The target is a DUF985 domain-containing protein.

Target sequence: MPTAAEIIARLELRPHPEGGHYRETFRDQTTDANGRSRSTLIYFLLARGERSHWHRIDAVESWHYYAGSPLTLRIAHDGCSQHEVRLGTDLLNGERPQAIVPADAWQTAETTGEWTLVGCTVAPAFEFAKFELAPKGWEP

Starting minibinder: DLELIVEALNAYLEKNFGLSFLEFDIEAELEEAVLEKGDITYWVWWKPKGDRLDVVMLAIDEDGNYETYKFSVPLPKRR

Computed backbone of the complex, before any changes:
């Protein structure tokens, strides 16, 4: 198994302001009527001791497990209790390799081991102008 | 044009934040730049919109406290 540092180097990942490391591998060159790209895709890596800090965006995000330890994703949005998805491949023990975060829902994530590598798609495309971090210490 | 973008961002950031954009690690294909200065990391993203840039800057300290700045910057005309 590679280390988190070896994965970061091989995939040319860089720090993300939410935490962890990422690289955008696809941004659709087709745009909507407002000039926004139709979708984006990243690699995203969380290592032990890191978390994806509570954040939200104005678009639907899907998470796809690729490798490493299972990842805990927590999702909260208005009018609903917070819920948790364990991203991984152990289908018989409550893991699923996919999860959907609705637009404007708060989300946070952390690995259960040394690292987790996922893909994240956002549609319409991710824009940092629409990215919101929660205040430090905030819980939904 | 990257040269015009760098000129515009450097002028604005120096005037309004005391930051030199020329010290940033610039990734032009991602329209992203990053600077670690003291205990603060600055991320800057820009998007050209006609004769202006729409800009987002995130400043975050080592404790995770942050501020987000959103502003629009005029692009200089070509020569």
């Amino acid at each position: 198994m590679p280390t988190a540092a070896e994965i970061i180097a091989r995939l040319e990942l860089r720090p993300h302001p939410e935490g962890g490391h990422y690289r955008e591998t696809f941004r659709d060159q087709t745009t909507d009527a407002n000039g926004r790209s139709r979708s984006t895709l990243i690699y995203f890596l969380l290592a032990r001791g890191e978390r994806s800090h509570w954040h939200r965006i104005d678009a639907v995000e899907s998470w796809h497990y690729y490798a490493g330890s299972p990842l805990t994703l927590r999702i909260a949005h208005d009018g609903c209790s917070q819920h948790e998805v364990r991203l991984g491949t152990d289908l018989l023990n409550g893991e699923r390799p996919q999860a959907i975060v609705p637009a404007d829902a708060w989300q946070t994530a952390e690995t259960t081991g040394e690292w987790t590598l996922v893909g994240c798609t956002v549609a319409p495309a991710f824009e940092f102008a629409k990215f919101e971090l929660a205040p430090k210490g905030w819980e939904p | 044009d990257l040269e015009l973008i760098v000129e515009a961002l450097n002028a604005y950031l120096e005037k309004n934040f005391g930051l030199s954009f020329l010290e940033f690690d610039i990734e032009a294909e991602l329209e992203e730049a990053v600077l670690e200065k003291g205990d603060i990391t600055y991320w800057v993203w820009w998007k050209p919109k006609g004769d202006r840039l729409d800009v987002v800057m995130l400043a975050i300290d080592e404790d995770g406290n942050y501020e987000t700045y959103k502003f629009s910057v005029p692009l200089p005309k070509r020569r």

Every structure and every statement about binding here comes from calculation, with no experimental measurement behind it.

The first variant carries the binder mutation Y66N, and predicted affinity increases greatly. The original tyrosine, on the binder's fifth strand, rests against target L133 and A134. Asparagine keeps the L133 contact and forms a hydrogen bond to the A134 backbone. Binder I60 also comes against L133, while binder D63 loses its backbone hydrogen bond to target K136. A compact amide plausibly suits this target loop because it can pair with the main chain without the bulk of a ring. This variant becomes the incumbent, the design on which new mutations are made and against which they are judged.

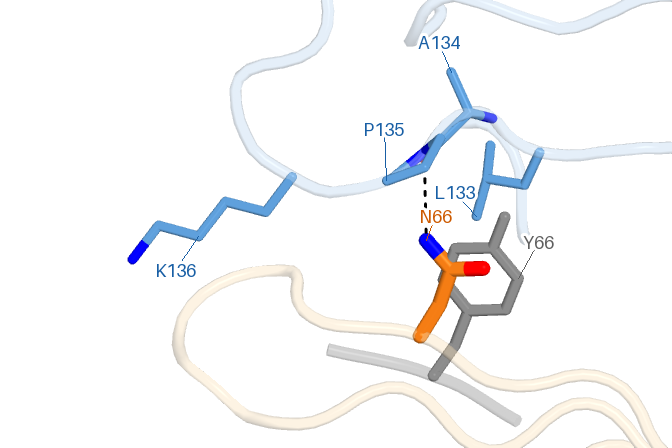
Y66N beside target L133 and A134, with the old side chain in gray, the new one in orange and target residues in blue. The close-ups each come from a single predicted structure, whose polar contacts are dashed; a bond that most other predictions lack is treated as absent in the text.

E27D, on the binder's first strand, ranks lower than the incumbent. Glutamate both lies along target R14 and forms a salt bridge with it, whereas aspartate keeps only the salt bridge. Since the charge is unchanged, the likely cost is the packing supplied by glutamate's extra methylene group. E27 stays.

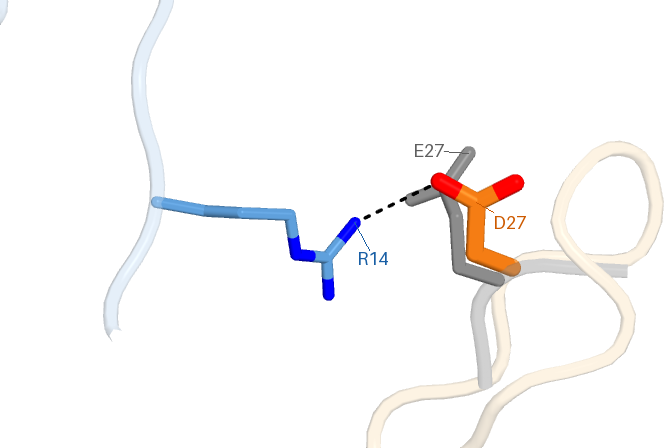
E27D with target R14.

W43F, on the binder's third strand, is disfavored by the calculation. Phenylalanine meets the same target residues as tryptophan, P15, H16 and P17, so the local contacts do not explain the result. Elsewhere, binder L30 loses contact with target R14, which may contribute to the penalty in this design. The mutation is not kept.

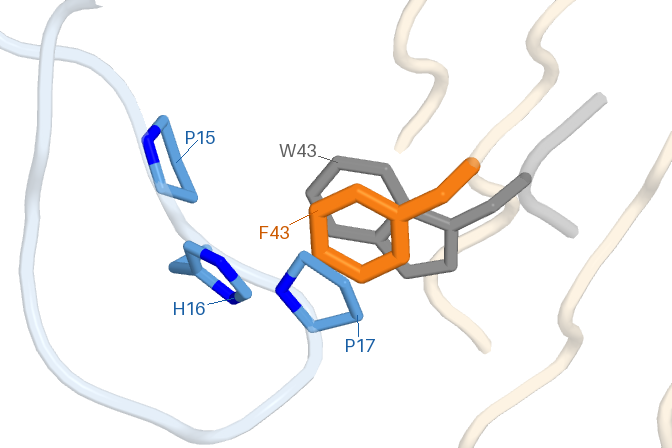
W43F beside target P15, H16 and P17.

With W45V, two positions along the same strand, predicted affinity decreases sharply. Tryptophan spans target P17 and F128, but valine reaches only F128. Binder W43, V56 and L58 all gain contact with F128 without making up the loss. A small branched side chain is probably a poor substitute for a broad aromatic face here, and the incumbent stands.

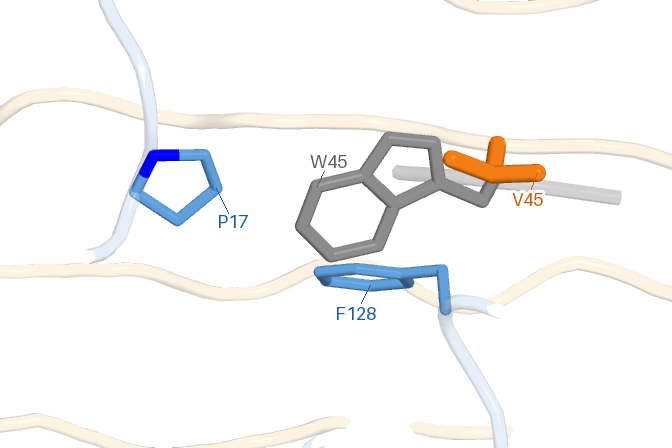
W45V with target P17 and F128.

N66M ranks about level with the incumbent. Methionine gives up the hydrogen bond to target A134 and lies along F131, E132 and L133, and the binder shifts on the target. Binder V56 and L58 gain contacts with target F128 and F131 respectively, and the backbones of binder D63 and target K136 form a hydrogen bond. In exchange, binder K47 loses its salt bridge to target E127, and binder I60 and N65 part from target P17 and K136. The gains and losses appear to cancel, and N66 is retained.

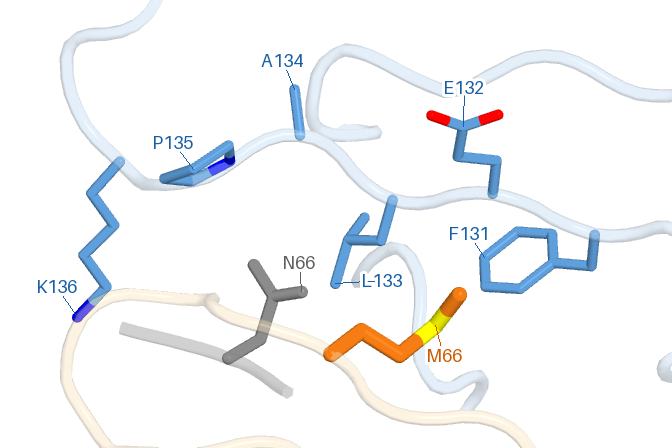
N66M along the target segment from F131 to K136.

W45Y is predicted to stabilize the complex. In this model, tyrosine keeps the contact with target F128 but not the one tryptophan makes with P17. Its binder neighbors adjust: V56 gains F128, and L58 trades target P17 for F131. One reading is that a single ring preserves aromatic packing while letting the neighboring strand settle against the two target phenylalanines. The incumbent is now W45Y/Y66N.

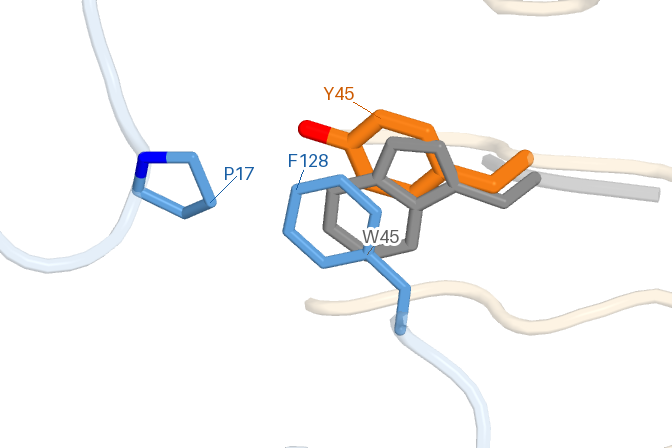
W45Y with target P17 and F128.

D63E, in a binder loop, leaves predicted affinity essentially unchanged. Aspartate only grazes target K136, while the longer glutamate forms a salt bridge with it. Such a pair may bring little net benefit, because two flexible, charged side chains must give up water and freedom of movement to meet. D63 stays.

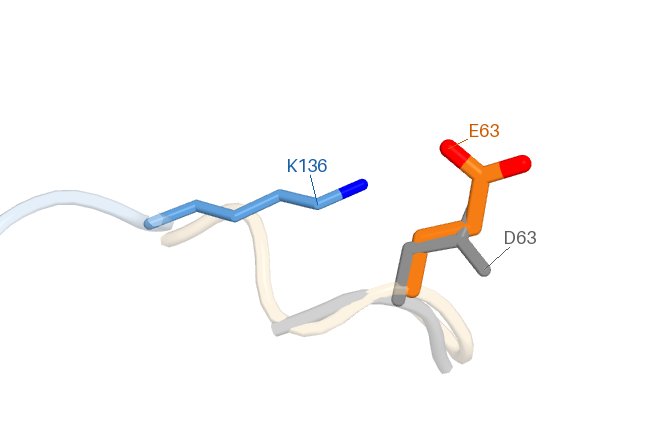
D63E with target K136.

I60V, on the binder's fourth strand, is inferior by the score. Isoleucine sits against target P17 and L133, and valine, one carbon smaller, scarcely reaches either. Binder W43 gains a hydrogen bond to the target P15 backbone, while binder N65 loses contact with target K136. The missing carbon seems to matter for filling the space between P17 and L133, and I60 is kept.

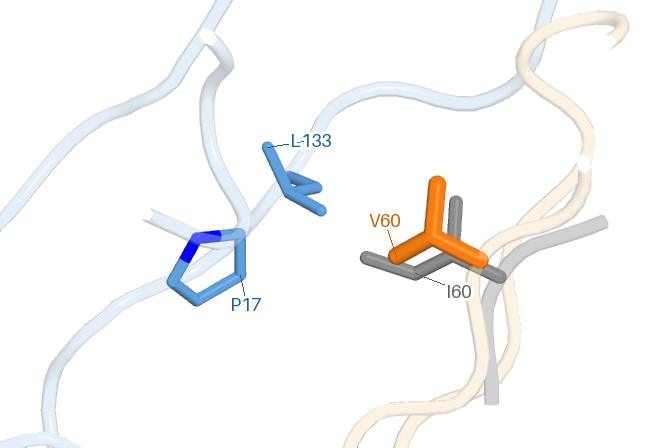
I60V with target P17 and L133.

N66Y restores the starting residue and ranks far lower. Tyrosine contacts target L133 and hydrogen bonds to its backbone, but asparagine's bond to A134 is gone. Binder I60 and N65 lose their contacts with target L133 and K136, and binder K47 ends up near the similarly charged target R27, although binder L58 regains target P17. The ring apparently disturbs the surrounding fit more than its own hydrogen bond can repay. N66 remains.

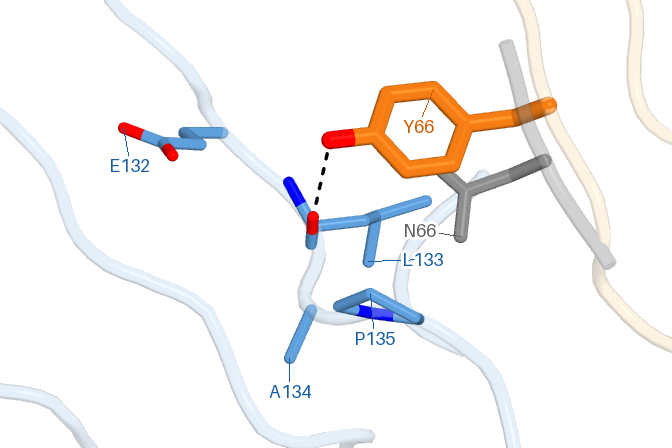
N66Y beside target E132, L133, A134 and P135.

The calculation strongly disfavors W43I. Tryptophan covers target P15, H16 and P17, but the isoleucine variant yields no reliable model of the complex, so its contacts cannot be described. Proline rings often stack well on aromatic faces, and a branched aliphatic side chain may be unable to offer an equivalent surface. The variant is dropped.

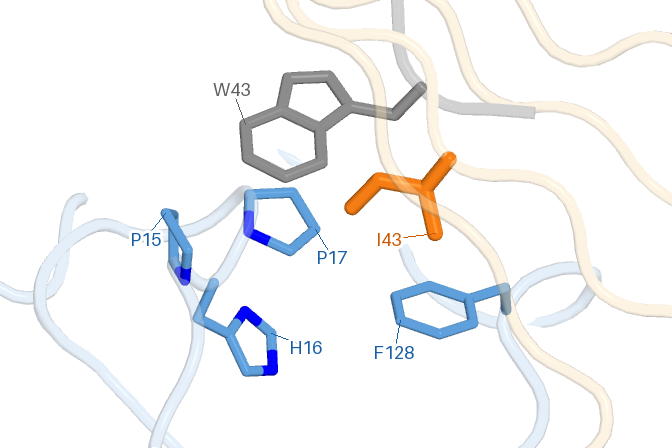
W43I with target P15, H16, P17 and F128.

Predicted affinity decreases with N65K, on the binder's fifth strand. Asparagine leans on target K136, whereas lysine finds no lasting partner on the target. Repulsion between the two lysines is a reasonable explanation. Binder L58 gains contact with target P17, but that does not compensate, and N65 is kept.

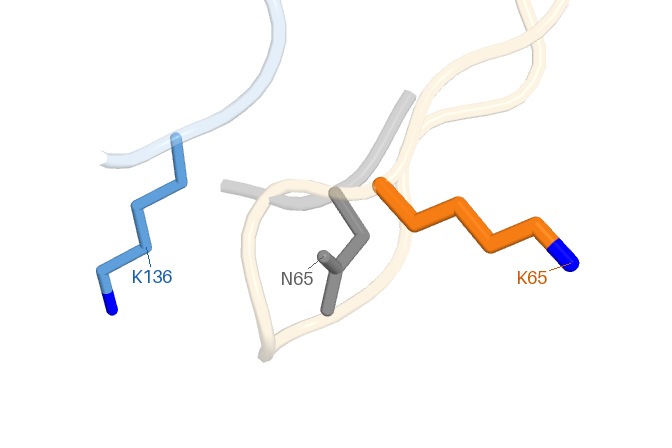
N65K with target K136.

E29S, in a binder loop, is neither favored nor disfavored. Neither side chain makes a persistent contact with the target, which fits the neutral result. Elsewhere, binder E32 gains packing against target R14, and binder K47 comes close to the positive charge of target R27, with no evident net effect. The incumbent is unchanged.

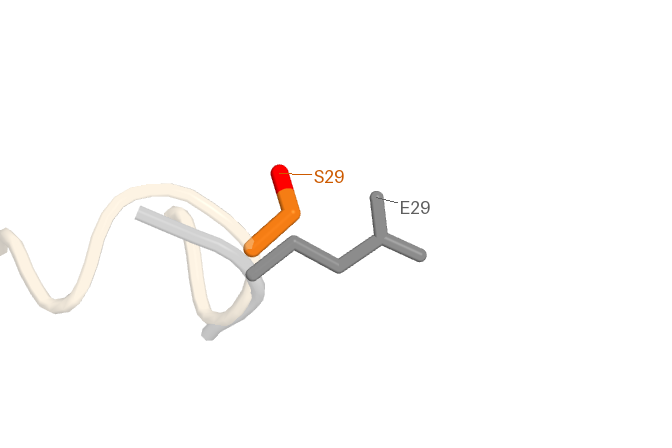
E29S, with no target residue near enough to be drawn.

I60L is predicted to destabilize the complex. Where isoleucine contacts both target P17 and L133, leucine only brushes P17, and binder W43 also loses contact with target P15. The two side chains are isomers with similar hydrophobicity, so the result points to shape. Taken with I60V, it suggests that the site needs both isoleucine's length and its branch near the backbone. I60 stays.

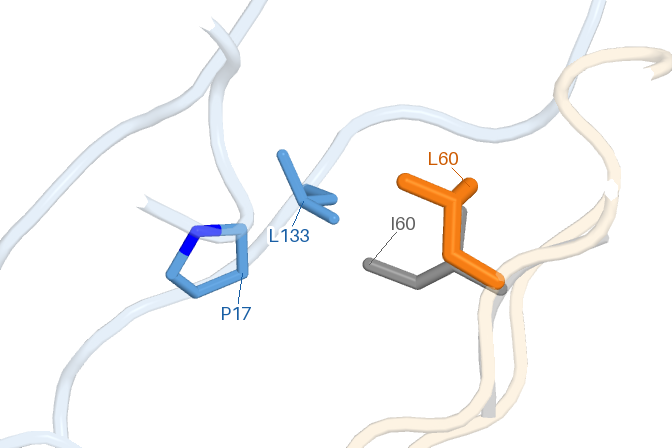
I60L with target P17 and L133.

E32P, on the binder's second strand, ranks lower. Glutamate's salt bridge to target R14 disappears, leaving proline in marginal contact with target Y22. The effects spread: binder L58 moves from target F131 to P17 and F128, while binder W43 and N65 lose target P15 and K136. Proline removes a charge and also tends to distort strands, and this variant cannot separate the two costs. E32 is retained.

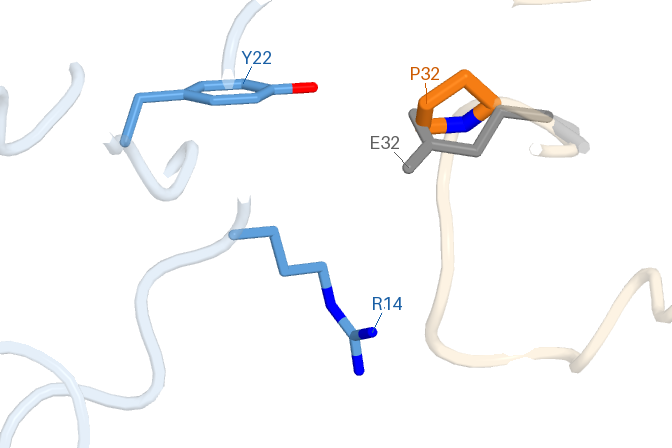
E32P near target R14 and Y22.

W43F, now made on the W45Y/Y66N incumbent, is favored by the calculation. Phenylalanine again keeps tryptophan's contacts with target P15, H16 and P17, and this time binder L58 gains P17 with no loss elsewhere. The same mutation ranks lower when binder position 45 is tryptophan, and that is the only sequence difference between the two backgrounds. Positions 43 and 45 lie side by side on one face of the strand, so their rings probably have to fit around P17 as a pair. The incumbent becomes W43F/W45Y/Y66N.

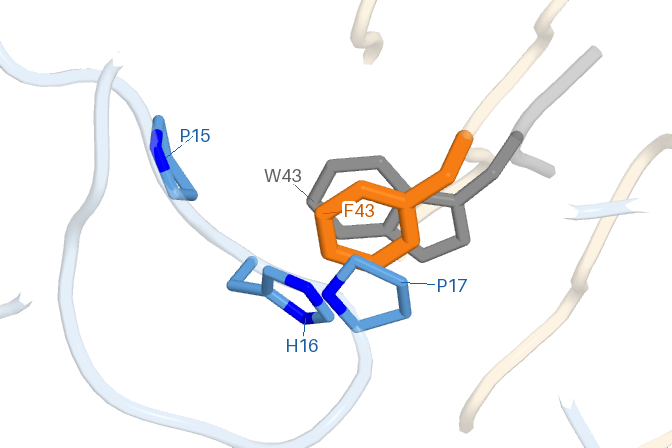
W43F with target P15, H16 and P17.

Y45N brings a large decrease in predicted affinity. In the current incumbent, tyrosine touches both target P17 and F128, and asparagine retains only F128. Binder V56 loses F128 and binder L58 loses P17 as well. Together with W45V, this suggests that position 45 needs an aromatic ring, since neither the small nonpolar residue nor the small polar one replaces it. Y45 stays.

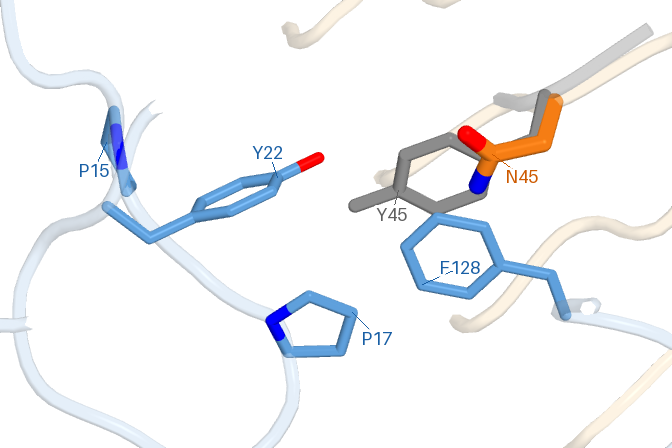
Y45N among target P15, P17, Y22 and F128.

V56W, on the binder's fourth strand, is far inferior by the score. Valine fits against target F128 and A129, while the much larger tryptophan contacts only A129. Binder L58 comes away from target F131, and binder K70 loses its packing against A129. The indole is likely too large for the site and props the surfaces apart. V56 is kept.

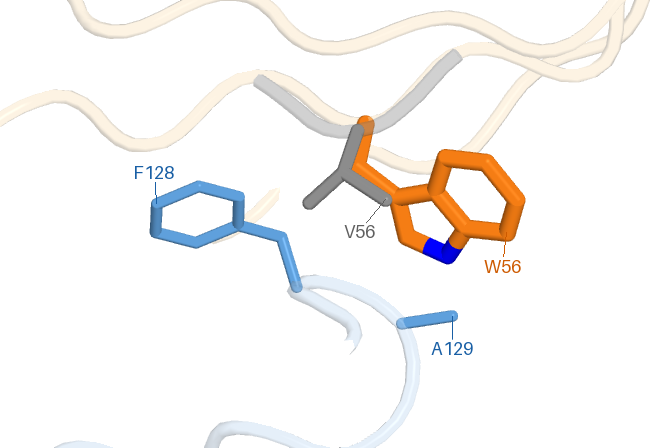
V56W with target F128 and A129.

N66A is predicted to destabilize the complex severely. Alanine cannot make the side-chain hydrogen bond to target A134 and hardly reaches L133. Binder L58 and I60 also lose their respective contacts with target P17 and L133. The benefit of Y66N therefore seems to involve more than removing a bulky ring: the replacement must still engage the loop, through a hydrogen bond as asparagine does or through extended packing as methionine does. The incumbent holds.

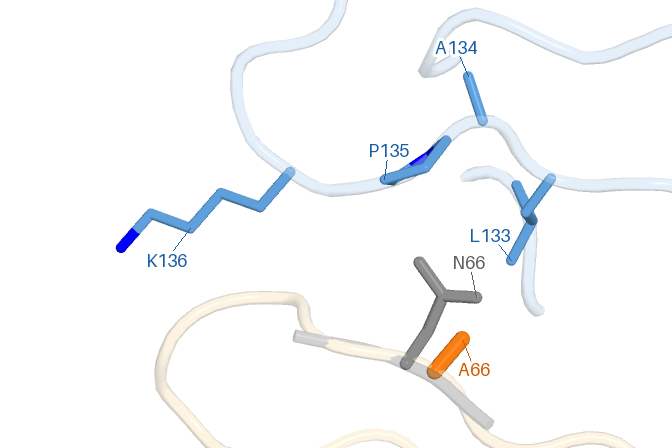
N66A beside target L133, A134, P135 and K136.

L58Y, on the binder's fourth strand, ranks lower. Leucine contacts target P17 and F131. Tyrosine keeps both, adds F128, and hydrogen bonds to the backbones of F128 and F131. Around it, however, binder V56, I60 and K70 lose their packing against target F128, L133 and A129, respectively. The larger residue appears to improve its own contacts at its neighbors' expense, and L58 is retained.

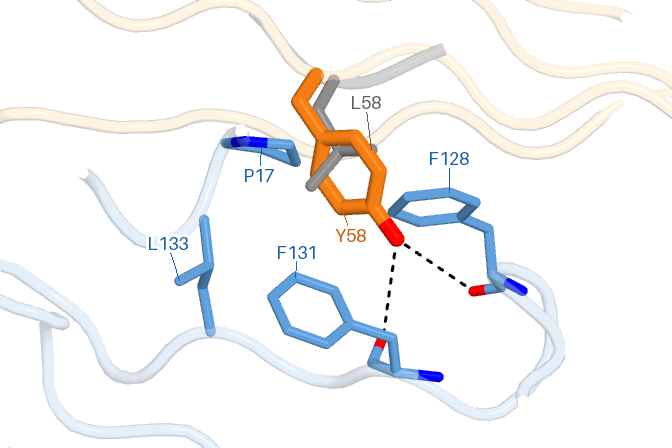
L58Y among target P17, F128, F131 and L133.

The best design overall is W43F/W45Y/Y66N. It ranks far higher than the starting minibinder, and its interface is predicted with confidence.

Final sequence: DLELIVEALNAYLEKNFGLSFLEFDIEAELEEAVLEKGDITYFVYWKPKGDRLDVVMLAIDEDGNNETYKFSVPLPKRR

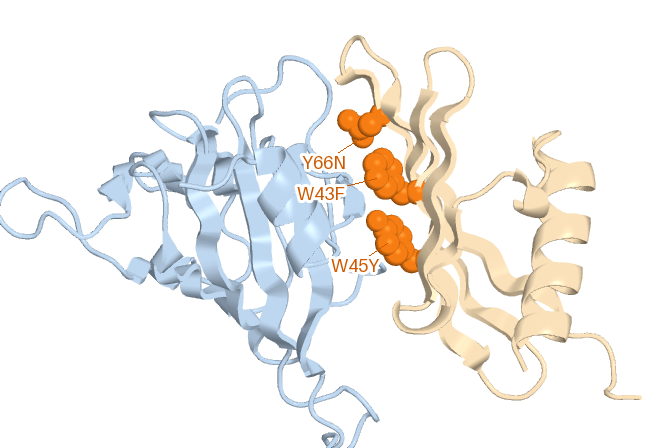
The whole final complex, with the target in pale blue, the binder in pale orange and the side chains that differ from the start as orange spheres.

The predictions favor a binder with a closely fitted nonpolar surface over target P15 to P17, F128, A129, F131 and L133. Binder positions 43 and 45 call for aromatic rings, best chosen together, with F43 and Y45 ranking highest among the pairs tried. Beside them, the calculation prefers aliphatic residues of particular size and shape: V56 against target F128 and A129, L58 against P17 and F131, and I60 against P17 and L133. At binder position 66 it favors asparagine, which contacts target L133 and hydrogen bonds to the A134 backbone, with methionine comparable in the one background tested.

Around this center, the favored design meets target R14 with the acidic binder residues D25, E27 and E32. It also pairs binder K47 with target E127, places binder K70 on target A129, and keeps the neutral binder N65 beside target K136. The predictions argue against nonaromatic residues at binder positions 43 and 45, large rings at 56, 58 and 66, alanine at 66, valine or leucine at 60, a shorter acid at 27, proline at 32 and lysine at 65. Across the interface, they favor side chains that reach the target while letting their neighbors reach it too.